# Designing an antibody against an acidic helical surface

How does an antibody hold on to a surface crowded with carboxylates? These groups are well hydrated, and covering them is costly unless the binder replaces the water with suitable partners. Our target, an N-terminal domain-containing protein from the Parcubacteria group, poses this problem with glutamate-rich helices and their adjoining loops.

Target sequence: MKQVKEVLVSPYRGSETTYEMVKEQIEARWGEECAEEFDPHTDAMPFSSWLAQGYVVKKGQKALKSVTFVEVKDENDKVVKKIRQTVNLFHKRQVEKMT

Starting antibody Fv: VH: QVQLVQSGAEVKKPGASVKVSCKASGYNVIYHYMNWVRQAPGQGLEWMGDINFRSGSTQYDKKFQGRVTMTRDTSISTAYMELSRLRSDDTAVYYCARSGGGRSRRKGFSVWGQGTTVTVSS VL: DIQMTQSPSFLSASVGDRVTITCRASQGISNKLAWYQQKPEKAPKRLIYAADKLYSGVPSRFSGSGSGTEFTLTISSLQPEDFATYYCQQNYSNPYTFGQGTKLEIK

The two are predicted to dock like this:
């Protein structure tokens, strides 16, 4: 059964702050070389995104923390505020192919 | 298999210009800087400047300001360094060297090209 | 500009020796210092970043210390493959200056 698609914003939405936040956690866990090689488009994503591609998170793995901003809109689709939400990501080192 | 491959050796006369290329492979260039460092025969390393691959924004050592131009083409993952009005004391090996984006820019250069020898003689 | 001064400029030592190279900055650079090894006719190789952090794959006999203006690179037990020139570099501000180098010769 395919997982329900993640509705939160990808950590690669162009935010420099999000890139730095995740990269610092990667460095702390796996060192500067892994952090320097980090490509946010391919190397970290929510559990649901990994599952949709046929990968699962290995037992005991802790998420990397990122953030997204969810827009709150009025009845005319005008953005009235943005809410900061935490996003749990898993690095490609933390996943394995289901088959 | 991160790799930086530079263009071949150049022999130039004083007053000419040289343009060295550095092709990157094995990583996504837009998250990194490319630095240029030169080394005259028997001498130490001299940082010349860097370029942000995403934005094309540059910073140069004042020593080279007005003579150096650093550019890049993201579509072919290639950085360029052009040095104009060459003098005999510009004879050196020119290296490209990758540094990380963000705070990693201040953590030195992780990957180096093989170097390009530029000889300036009359 | 921040000037980086290494000492000594030349060093001759035997296999097994403990070797220390120092690097002084003309002003404070926090921990924004890297150490490189360069063998003849080769590109430099990063050994240490952030003054005391070993780069992946670098032998543990290499260590770095210091902050502010004074920094050291130590090789605890010199090996034949450690024959090289060693450079420090500040990454604090433009221009990202290198020290003049320390040539290490093994007897």
């Amino acid at each position: 059964m395919k997982q329900v698609k993640e509705v939160l914003v990808s950590p690669y939405r162009g935010s420099e702050t999000t890139y730095e936040m995740v990269k610092e956690q990667i460095e702390a866990r796996w060192g500067e070389e892994c952090a320097e090689e980090f490509d946010p488009h391919t190397d970290a994503m929510p559990f649901s995104s990994w599952l949709a591609q046929g990968y699962v998170v290995k037992k005991g793995q802790k998420a990397l923390k990122s953030v997204t901003f969810v827009e709150v809109k009025d009845e005319n689709d005008k953005v009235v505020k943005k809410i900061r939400q935490t996003v749990n990501l898993f690095h490609k080192r933390q996943v394995e192919k289901m088959t | 298999q991160v790799q930086l491959v530079q263009s071949g050796a150049e022999v130039k006369k004083p007053g000419a210009s040289v343009k060295v290329s550095c092709k990157a492979s094995g990583y996504n260039v837009i998250y990194h800087y490319m630095n240029w460092v030169r080394q005259a025969p028997g001498q130490g390393l001299e940082w010349m400047g860097d370029i942000n691959f995403r934005s094309g924004s540059t910073q140069y050592d004042k020593k080279f300001q007005g003579r150096v131009t650093m550019t890049r083409d993201t579509s072919i993952s290639t950085a360029y360094m052009e040095l104009s009005r060459l003098r005999s004391d510009d004879t050196a090996v020119y290296y490209c060297a990758r540094s990380g984006g963000g705070r990693s820019r201040r953590k030195g250069f992780s990957v180096w090209g093989q170097g390009t020898t530029v000889t300036v003689s009359s | 500009d921040i000037q980086m001064t290494q000492s000594p400029s030349f060093l001759s030592a035997s296999v097994g020796d403990r070797v220390t190279i120092t690097c002084r900055a003309s002003q404070g650079i926090s921990n924004k210092l890297a150490w490189y090894q360069q063998k003849p006719e080769k590109a430099p190789k990063r050994l240490i970043y952030a003054a005391d952090k070993l780069y992946s794959g670098v032998p543990s006999r290499f260590s770095g210390s210091g902050s502010g203006t004074e920094f050291t690179l130590t090789i605890s037990s010199l090996q034949p493959e450690d024959f090289a020139t060693y450079y420090c570099q500040q990454n604090y501000s433009n221009p990202y200056t290198f020290g003049q180098g320390t040539k290490l010769e093994i007897k």

Every structure and binding outcome here comes from computation, with nothing measured in the laboratory. Antibody residues are marked HC (heavy chain) or LC (light chain), and unmarked residues belong to the target. Numbering is sequential along each chain. Each design is made from the running best, initially the starting antibody, and compared with it.

## 1. HC R105K/S110N and LC K32R

What follows from three conservative substitutions, HC R105K/S110N and LC K32R?

Result: The combination is predicted to be damaging and is dropped. Of the original residues, only HC Ser110 in CDR-H3 has a steady partner, hydrogen bonding to Glu36. A longer asparagine might fit poorly there, but the variant has no reliable bound structure, and any of the three could be responsible.

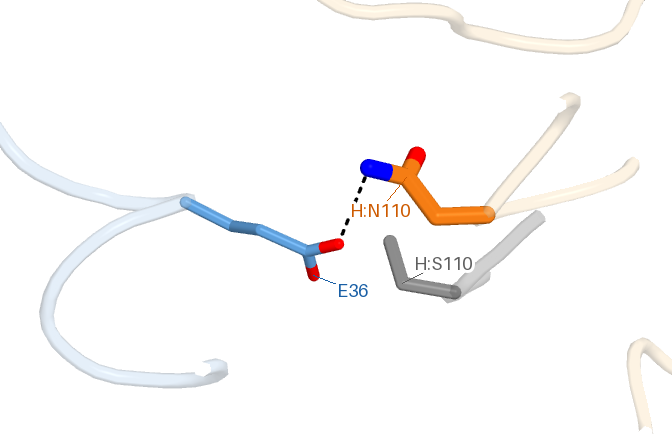
HC S110N beside target Glu36, with the old side chain gray, the new one orange and the target blue. Each close-up shows one of several predicted models, with close polar atoms joined by dashes; the text goes by what most predictions agree on, which may be fewer bonds.

## 2. HC G100K/R103K/S104Y

How does CDR-H3 respond to the added charge and bulk of HC G100K/R103K/S104Y?

Result: We expect a much weaker binder, and the starting antibody stays. There, HC Gly100 and HC Arg103 hydrogen bond through their backbones to Glu36 and Glu20, respectively. The arginine also pairs with Glu24, while HC Ser104 hydrogen bonds to Lys23 and Glu32. Larger side chains may crowd so close a loop, although the variant's placement is too uncertain to tell.

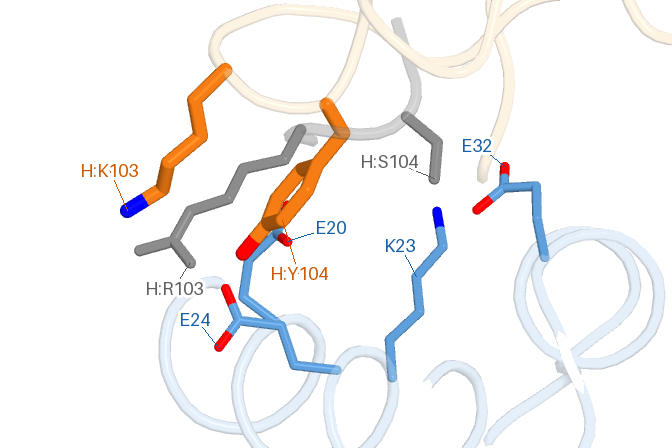
HC S104Y and HC R103K laid onto the earlier pose, with target Glu20, Lys23, Glu24 and Glu32.

## 3. LC Y55H

What if LC Y55H puts a smaller, more polar ring in CDR-L2?

Result: The substitution is predicted to be tolerated, leaving the running best unchanged. LC Tyr55 rests against Glu33, whereas histidine finds no lasting partner. Elsewhere, HC Arg98 and HC Gly100 release Glu36, HC Ser104 bonds to it, and LC Arg46 gains a salt bridge to Glu32. These exchanges may roughly cancel.

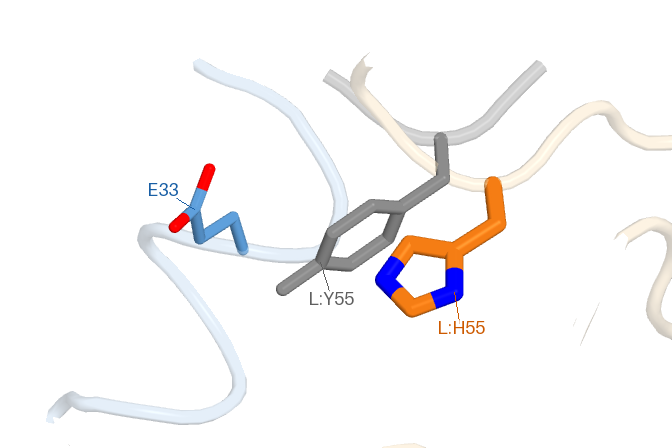
LC Y55H next to target Glu33.

## 4. HC R98M

HC R98M keeps a long side chain at the base of CDR-H3 but removes its charge. Does that matter?

Result: This is predicted to be severely damaging and is discarded. HC Arg98 lies against Glu36 and forms salt bridges with it and Glu37. With methionine, no convincing complex emerges, plausibly because these adjacent carboxylates need a countercharge.

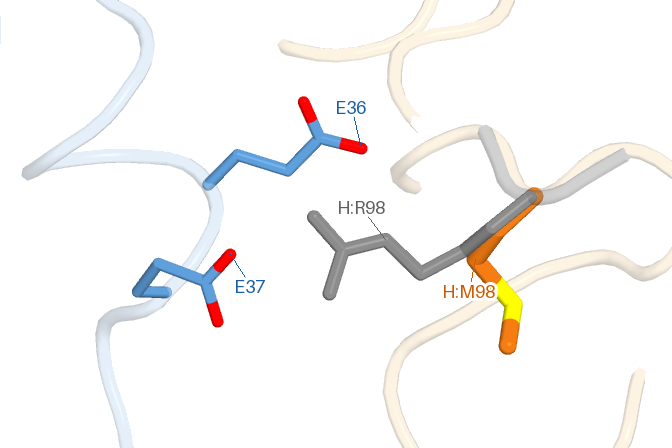
HC R98M superimposed on the earlier pose, near target Glu36 and Glu37.

## 5. HC Y31L/G101D/S104D

What do you expect when HC Y31L/G101D/S104D removes a ring and adds two aspartates?

Result: A far weaker binder is expected, so none is retained. HC Tyr31 in CDR-H1 sits against Tyr19 and Pro40 and hydrogen bonds to His41. The HC Gly101 backbone and HC Ser104 both bond to Lys23. Aspartates might suit that lysine, but the surrounding glutamates probably repel them. The variant cannot be placed reliably, and we cannot separate repulsion from loss of the ring.

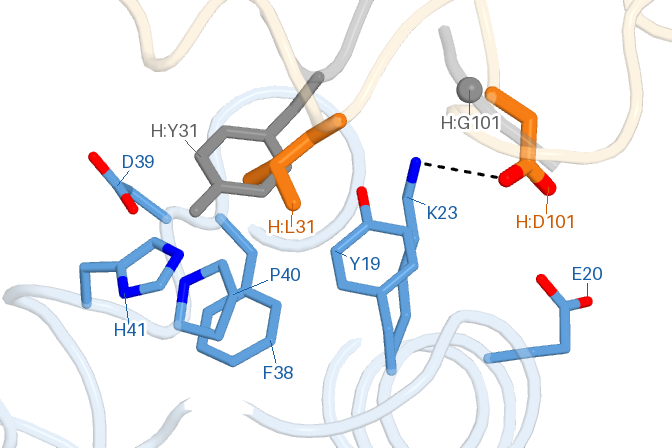
HC Y31L/G101D with target residues including Tyr19, Glu20, Lys23, Pro40 and His41.

## 6. HC Y27F/K107D and LC S56N

How does a charge reversal fare alongside two milder substitutions, in HC Y27F/K107D and LC S56N?

Result: The set is predicted to be highly damaging and is left behind. HC Lys107 in CDR-H3 forms salt bridges with Glu27 and Glu32, LC Ser56 hydrogen bonds to Glu33, and HC Tyr27 only grazes Glu37. An aspartate facing glutamates is the likeliest culprit, though there is no trustworthy pose to confirm it.

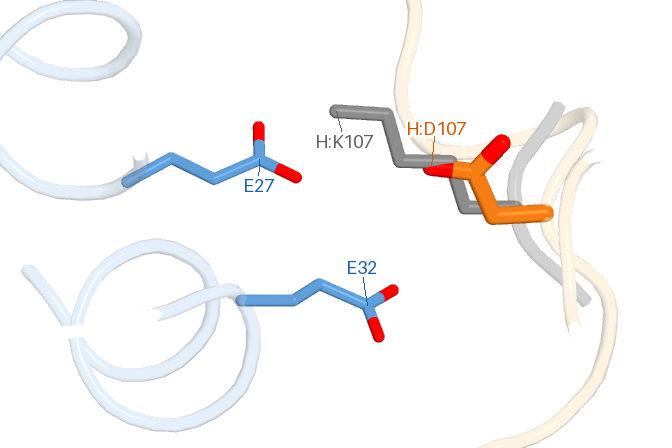
HC K107D beside target Glu27 and Glu32.

## 7. HC G101R/R105K/K107L

What happens when HC G101R/R105K/K107L redistributes the charge of CDR-H3 and introduces a leucine?

Result: This design is expected to be a much stronger binder and becomes the running best. HC Arg101 keeps the backbone hydrogen bond to Lys23 and adds a salt bridge to Glu16. HC Leu107 gives up the lysine's salt bridges and nestles against Glu32 and Glu36, whose methylene groups offer nonpolar surface. HC position 105 has no steady contact before or after.

The antibody also shifts on the target. HC Arg54 now pairs with Glu16, HC Ser104 meets Glu36 and LC Tyr49 meets Glu33, while HC Asn28 loses its hold on Asp39. Both charge placement and packing may contribute, but this design cannot apportion the credit.

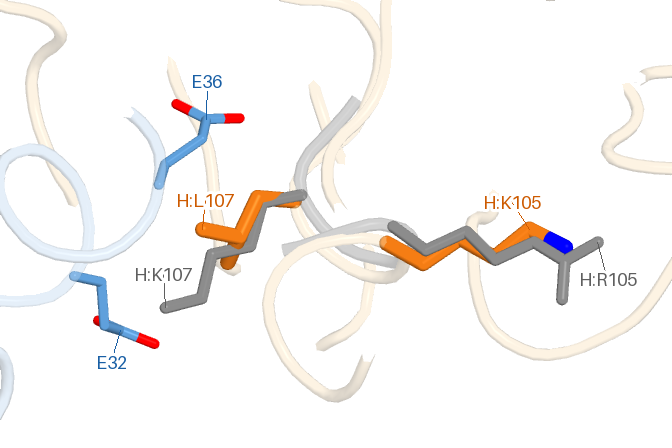
HC R105K/K107L with target Glu32 and Glu36, the old binder laid onto the new pose.

## 8. HC Y31V

What does a small, branched side chain do in CDR-H1, as in HC Y31V?

Result: It is predicted to be damaging, so tyrosine stays. Valine still touches Tyr19 and Pro40 but no longer reaches His41. Although HC Asn28 regains its hydrogen bond to Asp39, that apparently does not make up for the broad surface of the ring.

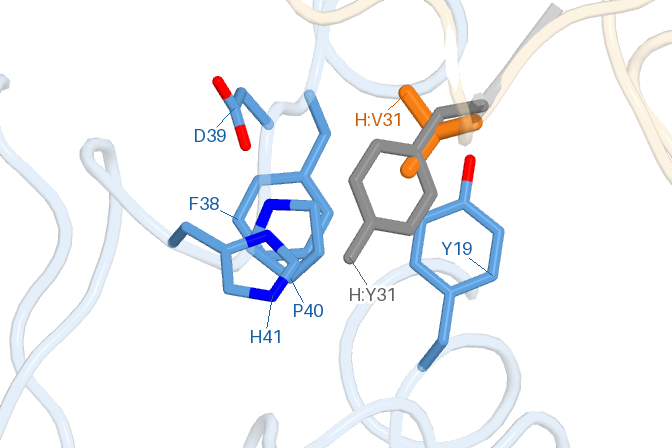
HC Y31V among target Tyr19, Phe38, Asp39, Pro40 and His41.

## 9. HC R103G/S110T and LC K53F

HC R103G/S110T and LC K53F remove two charges while adding a methyl group and a ring. Where does the balance fall?

Result: The variant is expected to be a weaker binder and is set aside. The salt bridges from HC Arg103 to Glu27 and LC Lys53 to Glu32 disappear, with phenylalanine merely brushing Glu32. HC Thr110 hydrogen bonds to Glu36, which the serine hardly reaches in the running best, and Glu36 switches partners from LC Arg46 to HC Arg98. Lost charge pairing may outweigh the gains.

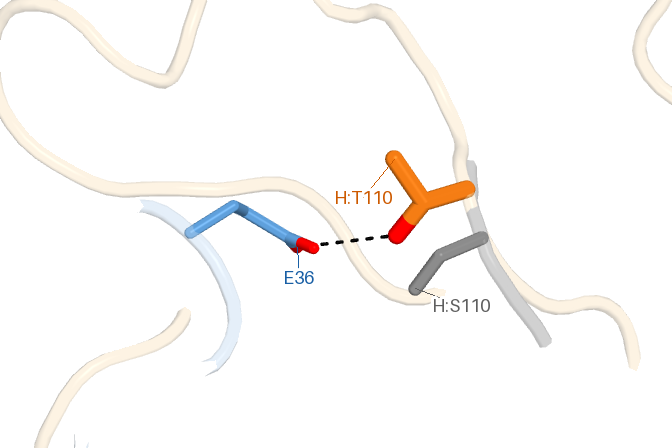
HC S110T next to target Glu36.

## 10. HC L107R

With glutamates all around, what comes of restoring a positive charge through HC L107R?

Result: The substitution is predicted to be strongly damaging, and leucine remains. Arginine pairs with Glu27 and still lies against Glu32, but loses the leucine's contact with Glu36. The packing of HC Ser104 and LC Tyr49 also goes, as does the LC Lys53 salt bridge. This single substitution suggests that a compact nonpolar fit matters more here than complementary charge.

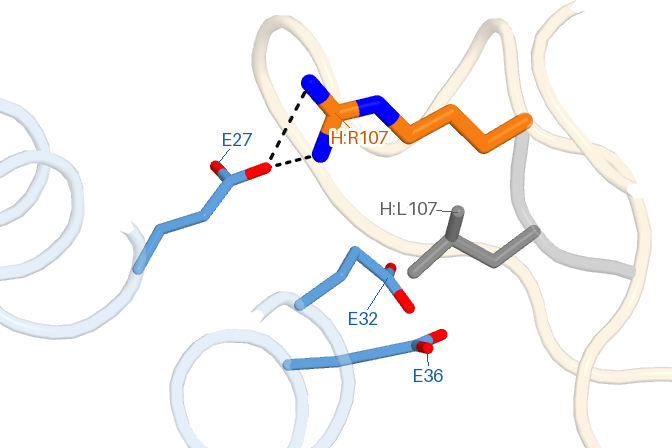
HC L107R with target Glu27, Glu32 and Glu36.

## 11. HC R98K

Does the kind of cation make a difference in HC R98K?

Result: Lysine is predicted to be tolerated, with no clear gain, so arginine is kept. Either residue forms a salt bridge to Glu37. Taken with the methionine in design 4, this suggests that the charge itself is what counts.

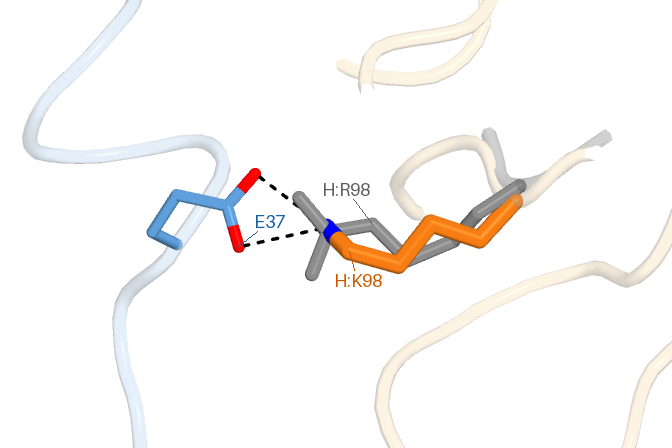
HC R98K beside target Glu37.

## 12. HC Y31V and LC Y55S/S56K

What if HC Y31V is combined with LC Y55S/S56K in CDR-L2?

Result: We expect a much weaker binder, and the running best stands. Valine again misses His41. LC Ser55 scarcely reaches Glu33, where the tyrosine packs, and LC Lys56 keeps the backbone hydrogen bond to Glu33 but loses the serine's side-chain bond. The drop exceeds that for valine alone, implicating the LC pair without singling out either member.

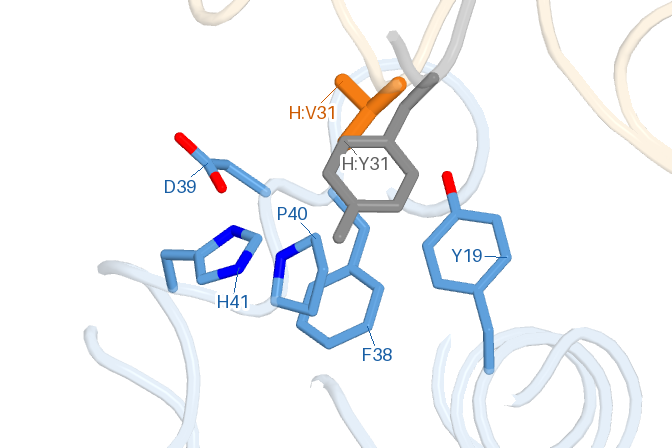
HC Y31V in this combination, with target residues including Tyr19, Pro40 and His41.

## 13. HC Y31W

How does the larger ring of HC Y31W compare?

Result: Tryptophan is predicted to be tolerated, though it does not displace tyrosine. It keeps Tyr19 and Pro40 as neighbours and trades His41 for Gly14. A broad aromatic face therefore seems more important than the particular contact with His41.

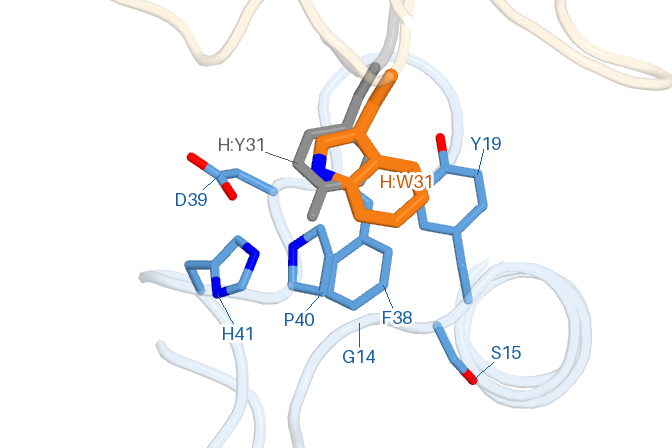
HC Y31W with target residues including Gly14, Tyr19, Pro40 and His41.

## 14. HC N28T

What is the effect of exchanging an amide for a hydroxyl in CDR-H1, through HC N28T?

Result: This is predicted to be advantageous and enters the running best. HC Asn28 only skims Asp39 and His41, whereas threonine hydrogen bonds to Asp39, although LC Lys53 loses its salt bridge to Glu32. Asparagine also bonds to Asp39 in several less favorable designs, so threonine's merit may be that it does so with the rest of the interface largely intact.

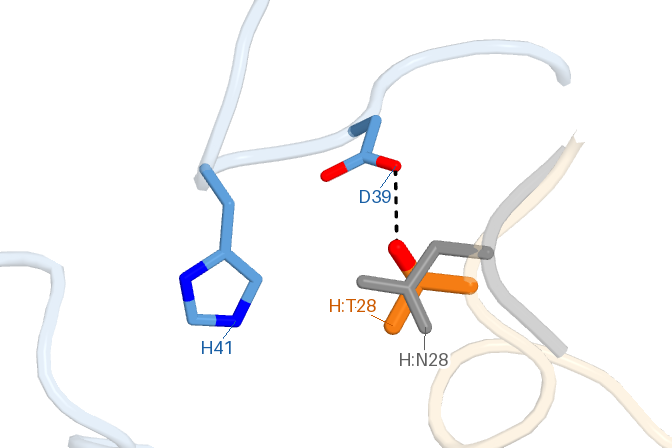
HC N28T near target Asp39 and His41.

## 15. HC R54Y/S104N and LC A50R

What happens when HC R54Y/S104N and LC A50R move a charge from CDR-H2 to CDR-L2 and enlarge a CDR-H3 residue?

Result: The design is expected to be a weaker binder and is not adopted. HC Tyr54 stays against Glu16 but lacks the arginine's salt bridge. HC Asn104 preserves the serine's contacts with Lys23 and Glu36, and LC Arg50 pairs with Glu32, which alanine hardly touches. The Glu16 pairing may be worth more than the new one, but the three effects are not separated.

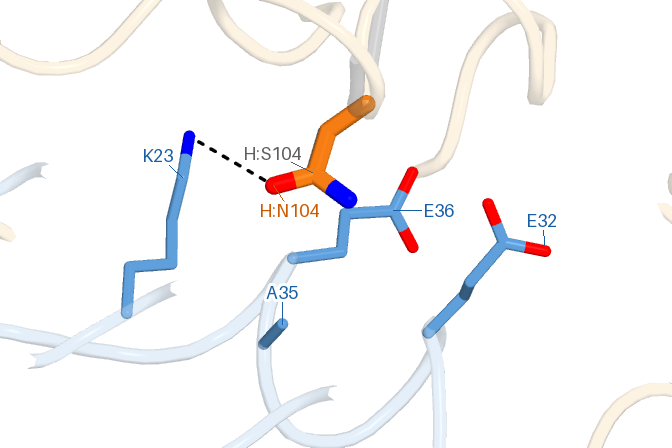
HC S104N among target Lys23, Glu32, Ala35 and Glu36.

## What the target wants

The best design overall carries HC N28T/G101R/R105K/K107L. It is expected to be a much stronger binder than the starting antibody, and its interface is predicted with moderate confidence.

Final sequence: VH: QVQLVQSGAEVKKPGASVKVSCKASGYTVIYHYMNWVRQAPGQGLEWMGDINFRSGSTQYDKKFQGRVTMTRDTSISTAYMELSRLRSDDTAVYYCARSGRGRSKRLGFSVWGQGTTVTVSS VL: DIQMTQSPSFLSASVGDRVTITCRASQGISNKLAWYQQKPEKAPKRLIYAADKLYSGVPSRFSGSGSGTEFTLTISSLQPEDFATYYCQQNYSNPYTFGQGTKLEIK

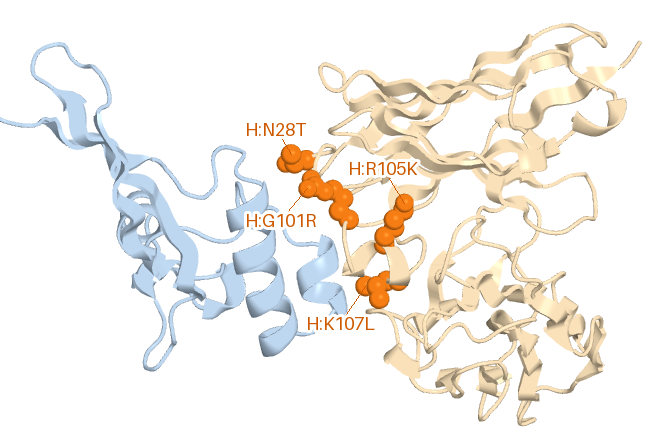
The final complex, with the target pale blue, the antibody pale orange and side chains that differ from the start as orange spheres.

The predictions favor positive charge at particular places: HC Arg54 and HC Arg101 at Glu16, HC Arg103 at Glu27, arginine or lysine at HC position 98 facing Glu37, and LC Arg46 at Glu36. Of these, only HC position 98 is tested alone.

They also favor close packing, with leucine at HC position 107 against Glu32 and Glu36, and a large aromatic ring at HC position 31 over Tyr19 and Pro40. LC Tyr49 and LC Tyr55 cover Glu33, though histidine can replace the latter. Small hydroxyl residues supply hydrogen bonds: HC Thr28 to Asp39, HC Ser104 to Lys23 and LC Ser56 to Glu33.

The predictions disfavor neutralizing HC position 98, shrinking HC position 31 and, on evidence from combined substitutions only, putting aspartates in CDR-H3. They also disfavor arginine at HC position 107, where even this acidic surface appears to prefer a nonpolar partner.